Client: The target is a winged helix DNA-binding domain-containing protein from the Terrabacteria group: MTDHGSDSALFTWKDFSRFVQVAPVARGWLVLWGHYREMGRVRELRGNRTYADLTGVRRRVADSVFELTRDQALVTEALVRFDHTPFPTLSRDPQPTSL

The starting nanobody, numbered sequentially along its chain, is: QVQLVESGGGLVQAGGSLRLSCAASGRTSGIAAMGWFRQAPGKEREFVAVVSWSSGSTDYAHSVKGRFTISRDNAKNTVYLQMNSLKPEDTAVYYCAVGEIIVGELFFMYWGQGTQVTVSS

The predicted pose of the binder on its target:
């Protein structure tokens, strides 16, 4: 089975044109949120923010879903999905792997 | 921290033409694409056209293909929209936008103030 996942996002929440994504970055996590336009071909970014840990990420996901939808039930649904996402542990040390 | 200034909007009769310009200033080194979006009263903002900053490749919303042409001048950090065969349904505020690559994807995140285009029948 071929999985053609299109990006670096480890978590993507979508509702109609709205999105909230979480991707790993150097020493942390990037949360992106906004709207898909033109039937998903174009991304309008409302905001993005980097967090050192998943506690901050979880709060940002909740806030972004609420800002986009004004619907607390959708926030709850998004957080259930977030809590079941197997996020990897990001490396703190920039030491290269021994060759 | 990119500033965008649109110009060239106005009132035109159906079948007419307009040319929009948008100059980018500030921290422009990260520009991956520039484009145009539009918003009519009571509607969501919609994509119009985009040009890749490095390659010059273009793409258009289906509703404007063949009538609108986007072009760029990298030396001036400026993008243009030539709008031909204008229709009343093209009436909107037109926004210039800058896109940057974030985690391998293009996102539009900087916006101009908008310029009004009104097409009368």
């Amino acid at each position: 089975m071929t999985d053609h996942g299109s990006d670096s996002a480890l978590f993507t929440w979508k509702d109609f044109s709205r999105f909230v994504q979480v991707a790993p970055v150097a020493r942390g996590w990037l949360v992106l949120w906004g709207h898909y336009r033109e039937m998903g071909r174009v991304r309008e970014l409302r905001g993005n923010r980097t967090y050192a840990d998943l506690t901050g990420v979880r709060r940002r996901v909740a806030d972004s879903v609420f800002e986009l939808t004004r619907d607390q039930a959708l926030v709850t649904e998004a957080l259930v999905r977030f809590d079941h996402t197997p996020f990897p542990t990001l490396s703190r040390d920039p030491q290269p792997t021994s060759l | 921290q990119v500033q965008l200034v649109e110009s060239g909007g106005g009132l035109v009769q159906a079948g007419g033409s307009l040319r929009l310009s948008c100059a980018a200033s500030g921290r422009t080194s990260g520009i991956a694409a520039m484009g145009w979006f539009r918003q009519a009263p009571g509607k969501e903002r919609e994509f119009v056209a985009v040009v890749s900053w490095s390659s010059g490749s273009t793409d258009y919303a289906h509703s404007v293909k063949g009538r609108f042409t986007i072009s760029r001048d990298n030396a001036k950090n400026t993008v243009y929209l030539q709008m031909n065969s204008l229709k009343p349904e093209d009436t909107a505020v037109y926004y210039c936008a800058v896109g940057e690559i974030i985690v391998g994807e293009l996102f539009f995140m900087y916006w101009g103030q908008g310029t009004q285009v009104t097409v009368s029948s």

Consultant: Every structure and outcome here is a computed prediction, not a laboratory measurement.

Client: Does changing the binder's CDR3, I to P at position 102, L to I at 106 and F to R at 107, reduce its hold?

Consultant: Yes, the predicted hold is greatly reduced, with no reliable pose. In the parent, I102 rests on target L32, L106 grazes target R43, and F107 nestles among target F19, L32, R43 and L45. Arginine probably suits that largely hydrophobic patch poorly, but any of the changes could be responsible.

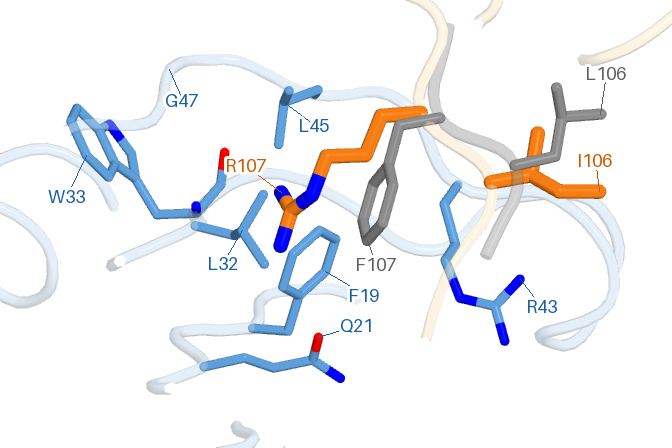
F to R at 107 and L to I at 106, overlaid on the parent's pose, with old side chains gray, new ones orange, and target residues including F19, L32, R43 and L45 blue. Dashes in these pictures mark polar contacts in a single prediction; the text goes by what most predictions agree on, which may be fewer bonds.

Client: Does M to A at position 109 leave the target bound more firmly than the parent does?

Consultant: No, about as firmly, by prediction. Alanine still touches target L45, so this CDR3 position seems not to need a long side chain. Binder H62 loses a hydrogen bond to target E38 at no evident cost. The parent stays.

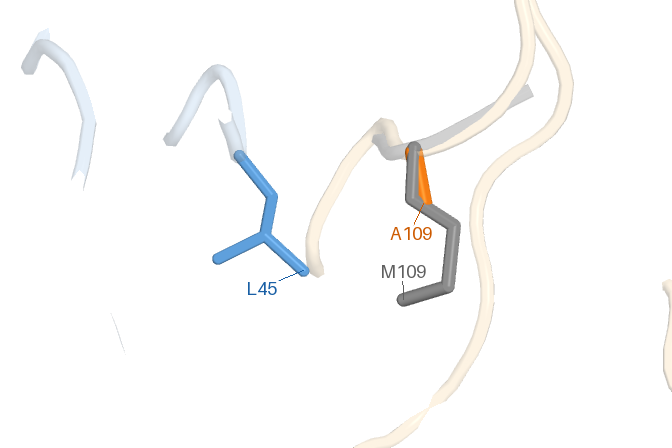
M to A at 109, beside target L45.

Client: Do D to I at position 59 and G to A at 99 compromise binding?

Consultant: No, they are a predicted improvement, and this variant becomes the parent. In CDR2, D59's salt bridge to target R41 gives way to a glancing isoleucine contact. Position 99 makes no lasting target contact either way. Alanine might stiffen CDR3, but the contacts don't explain the gain.

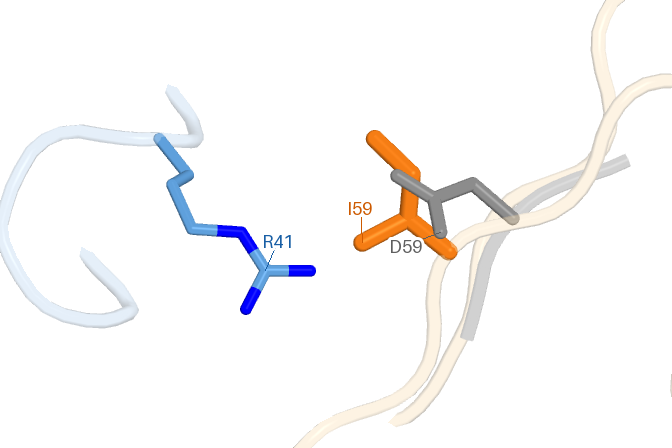
D to I at 59, beside target R41.

Client: Is F to Y at position 107 with F to Q at 108 beneficial, detrimental or neutral?

Consultant: Strongly detrimental in the prediction, which finds no convincing pose. The parent's F108 lies against target V42 while its backbone hydrogen-bonds to the backbone of target R43 and L45, like a neighboring strand. Polar glutamine may undermine that arrangement, though F107's hydrophobic contact is altered too.

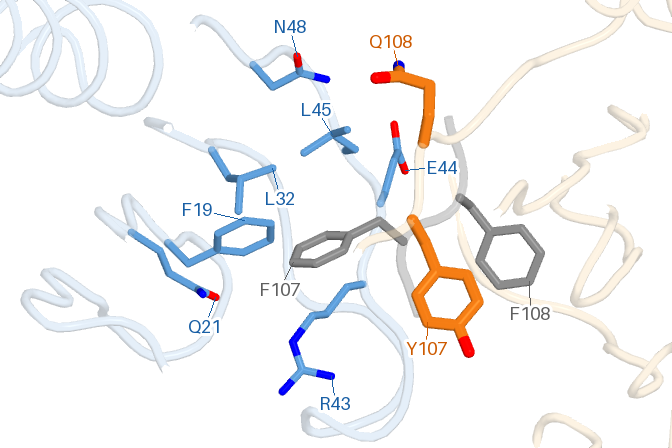
F to Y at 107 and F to Q at 108, overlaid on the parent's pose near target F19, L32, R43 and L45.

Client: True or false: V to N at position 103 with F to Y at 108 would cost some binding.

Consultant: True, much predicted binding is lost, along with any dependable pose. V103 covers target A23 and F108 covers target V42. Both changes bring polar groups to nonpolar contacts, and either could be at fault.

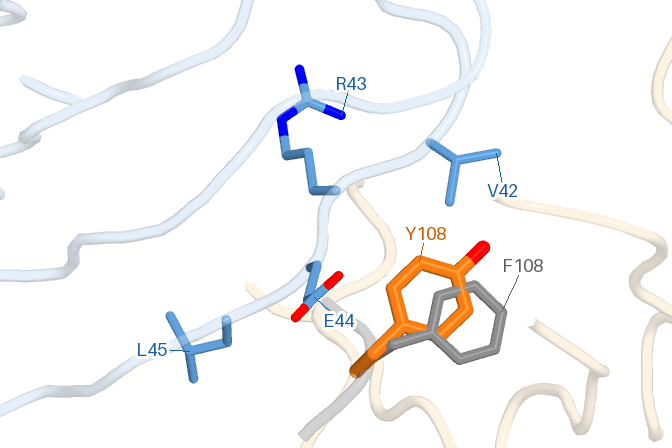
F to Y at 108, overlaid on the parent's pose near target V42 to L45.

Client: True or false: the variant with I to F at position 102, E to Y at 105 and F to L at 108 binds less tightly than the parent.

Consultant: True, it is predicted to bind far less tightly, and its placement is uncertain. It enlarges the residue against target L32, removes E105's salt bridge to target R43, and takes the ring off target V42. These effects can't be separated.

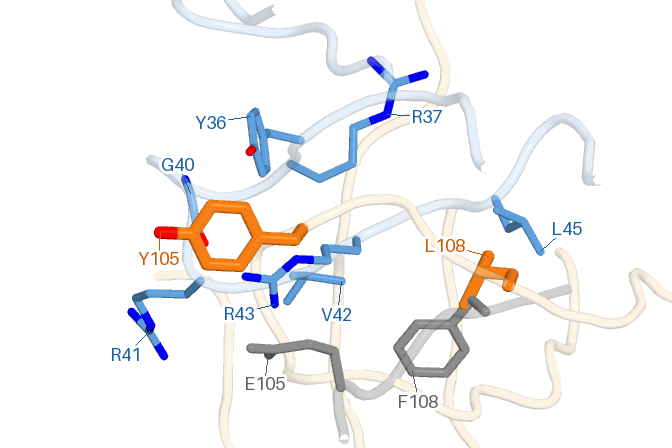
E to Y at 105 and F to L at 108, overlaid on the parent's pose near target R41, V42, R43 and L45.

Client: Does F to Y at position 107 alone reduce the hold?

Consultant: No, the predicted hold is essentially unaffected, so the parent stays. The ring keeps all its neighbors, and the hydroxyl adds a hydrogen bond to target Q21. This points to glutamine at 108 as the likely problem in the earlier pairing.

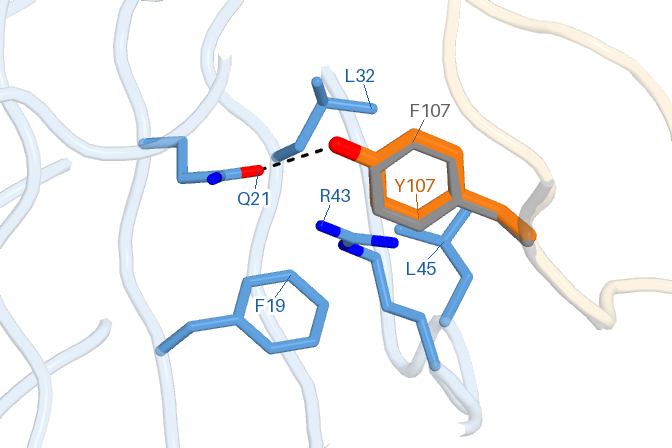
F to Y at 107, among target F19, Q21, L32, R43 and L45.

Client: Does E to Q at position 105 leave the target bound more firmly?

Consultant: Yes, more firmly in the model, and this becomes the parent. Glutamine still lies against target R43, trading the salt bridge for hydrogen bonds to target R43 and Q21. Being neutral may also help near acidic target D7, which sits close to E105 in the starting design.

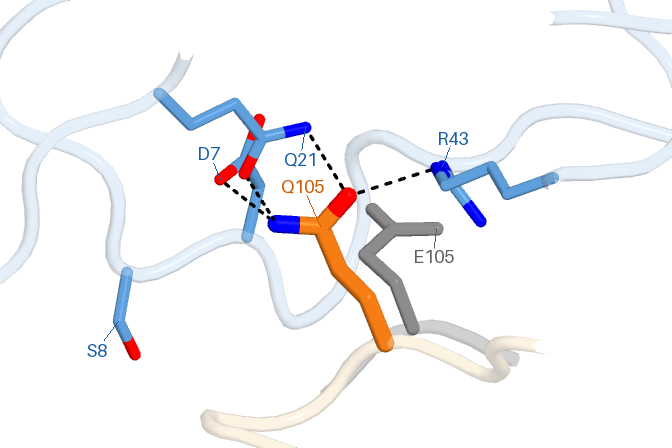
E to Q at 105, near target D7, S8, Q21 and R43.

Client: Do V to Y at position 50, V to I at 103 and F to Y at 107 compromise binding?

Consultant: No, predicted binding improves, and all three carry forward. In CDR2, Y50 just reaches target V42, where valine has no steady contact. I103 spans target L32 as well as A23. Y107 hydrogen-bonds to target Q21, while binder Q105 loses that partner. Since Y107 alone is neutral in an earlier parent, the added packing at 103 or 50 plausibly helps, though neither is isolated.

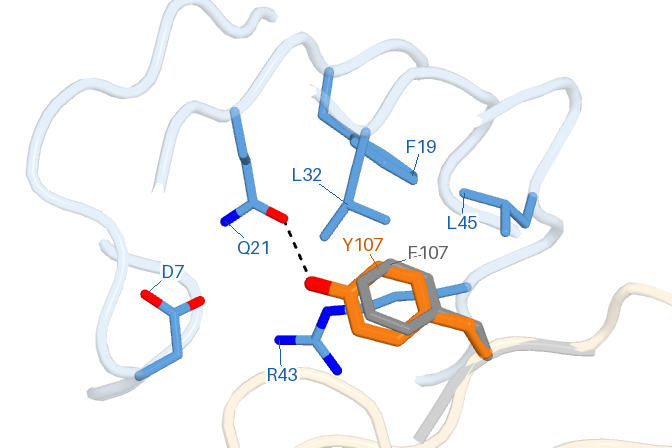
F to Y at 107, with target F19, Q21, L32, R43 and L45.

Client: Choose a label for I to A at position 102 with F to Y at 108: beneficial, detrimental or neutral.

Consultant: Detrimental, by a wide predicted margin, with no trustworthy pose. Alanine is probably too short to replace I102 on target L32, and tyrosine adds a hydroxyl to the ring on target V42. Either could account for it.

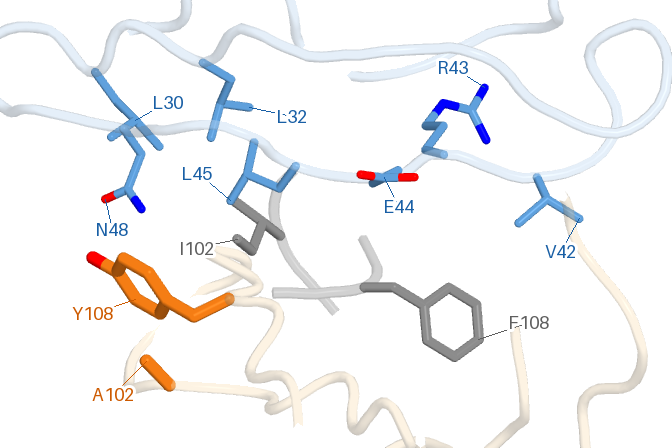
F to Y at 108 and I to A at 102, overlaid on the parent's pose near target L32, V42 and L45.

Client: True or false: F to E at position 108 would cost some binding.

Consultant: True, the predicted loss is large, and no clear pose emerges. Glutamate could in principle make the same backbone bonds, so the side chain evidently matters. The ring on target V42 may steady the strand pairing, while a negative charge near target E44 could be unwelcome.

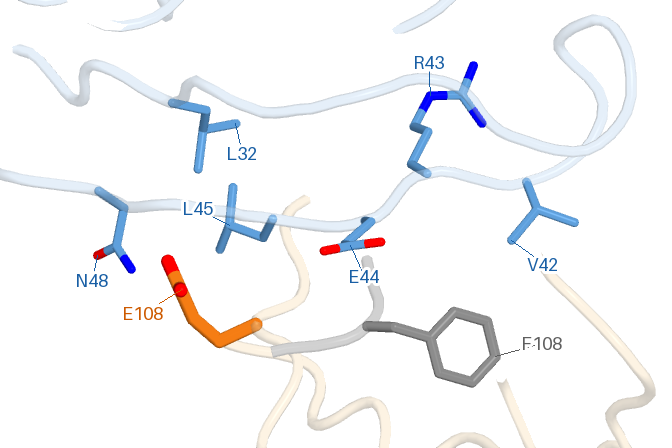
F to E at 108, overlaid on the parent's pose near target V42, R43, E44 and L45.

Client: True or false: the variant with I to V at position 102 binds less tightly than the parent.

Consultant: True, far less tightly, as modelled. Valine is only one carbon smaller, yet the contact with target L32 disappears, the pose shifts, and binder Y60 loses its backbone hydrogen bond to target R41. Isoleucine's reach seems to help seat the whole binder.

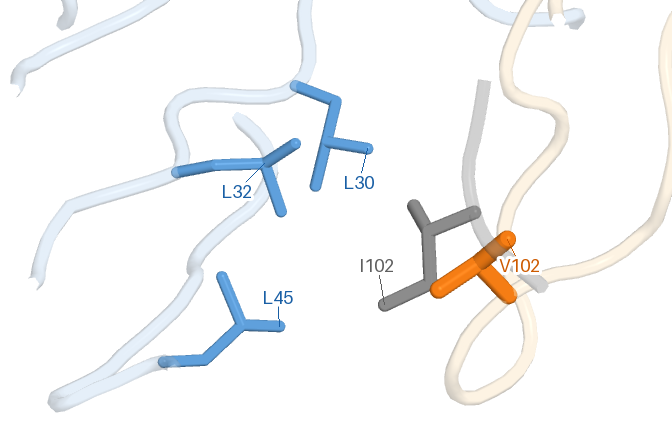
I to V at 102, near target L30, L32 and L45.

Client: Does I to D at position 59 reduce the hold?

Consultant: No, the predicted hold is about the same, and the parent keeps isoleucine. The salt bridge to target R41 returns. Binder I103 gains a backbone bond with target S8, and binder Q105 touches target S6 and D7 but loses its hydrogen bond to target R43. This hints that the earlier gain owes more to A99, which is never tried alone.

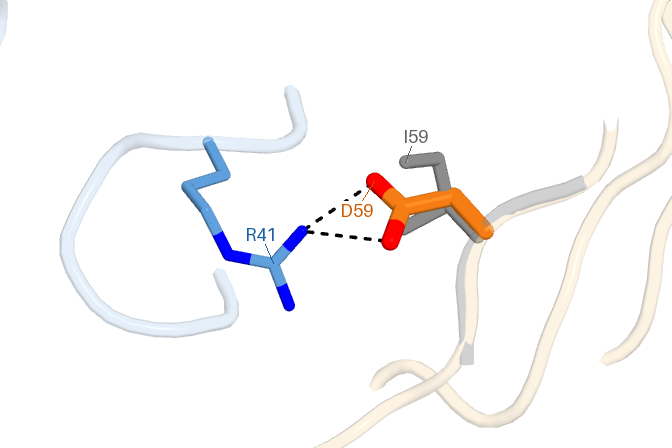
I to D at 59, beside target R41.

Client: Does L to G at position 106 leave the target bound more firmly?

Consultant: No, much less firmly by prediction, with no settled pose. L106 only brushes target R43, so contacts don't explain this. Glycine may loosen CDR3 just before binder Y107 and F108.

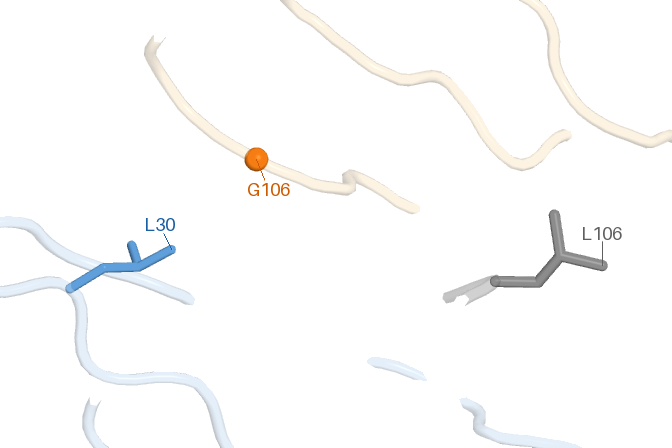
L to G at 106, overlaid on the parent's pose with target L30.

Client: Do I to V at position 103 and Y to N at 107 compromise binding?

Consultant: Yes, severely in the prediction, leaving the pose unresolved. Earlier parents tolerate valine at 103, so suspicion falls on asparagine, which is small and polar where the ring covers target F19, L32 and L45.

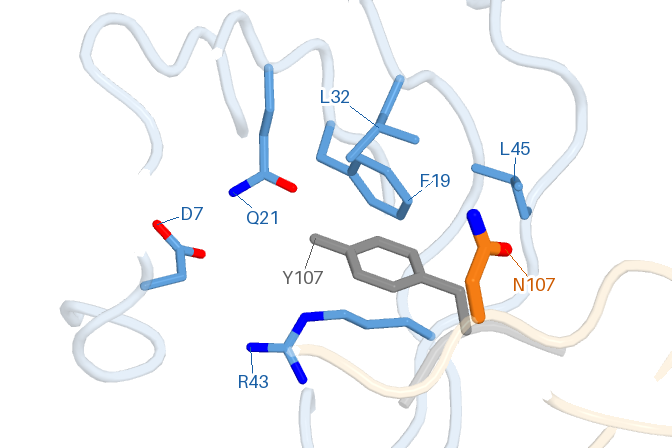
Y to N at 107, overlaid on the parent's pose near target F19, Q21, L32 and L45.

Client: Is Y to K at position 107 beneficial, detrimental or neutral?

Consultant: Heavily detrimental, as computed, with no credible pose. Lysine lacks the flat ring that fits the hydrophobic patch and would bring positive charge near target R43. An aromatic side chain seems necessary here.

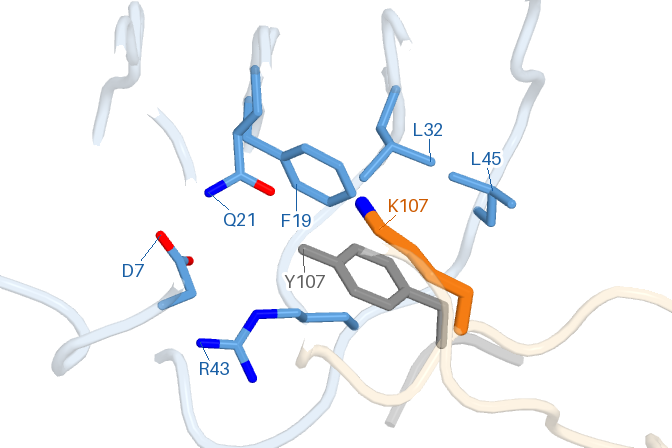
Y to K at 107, overlaid on the parent's pose near target F19, Q21, L32, R43 and L45.

Client: Which design is best overall?

Consultant: The parent carrying Y50, I59, A99, I103, Q105 and Y107, which has a confidently modelled interface and is predicted to bind far better than the start: QVQLVESGGGLVQAGGSLRLSCAASGRTSGIAAMGWFRQAPGKEREFVAYVSWSSGSTIYAHSVKGRFTISRDNAKNTVYLQMNSLKPEDTAVYYCAVAEIIIGQLYFMYWGQGTQVTVSS

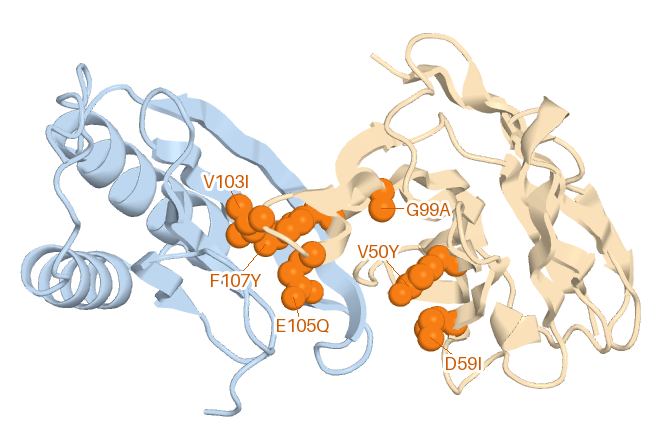
The final complex, with the target pale blue, the binder pale orange and side chains that differ from the start as orange spheres.

Client: What does this target want from a binder?

Consultant: The predictions favor a largely hydrophobic CDR3 laid against the target's strands. That means isoleucine at 102 on target L32, isoleucine or valine at 103 on target A23, phenylalanine or tyrosine at 107 among target F19, L32, R43 and L45, and phenylalanine at 108 on target V42, with its backbone paired to the target's. At 105, neutral glutamine is preferred to glutamate.

The framework adds contacts whose importance is untested: binder F37 and F47 touch target V42, and binder E44 and R45 form salt bridges with target R37 and E44, respectively. Positions 59 and 109 tolerate the alternatives tried.

The predictions argue against shortening 102, putting glycine at 106, losing the ring at 107, or replacing F108, since every variant that replaces it fares much worse.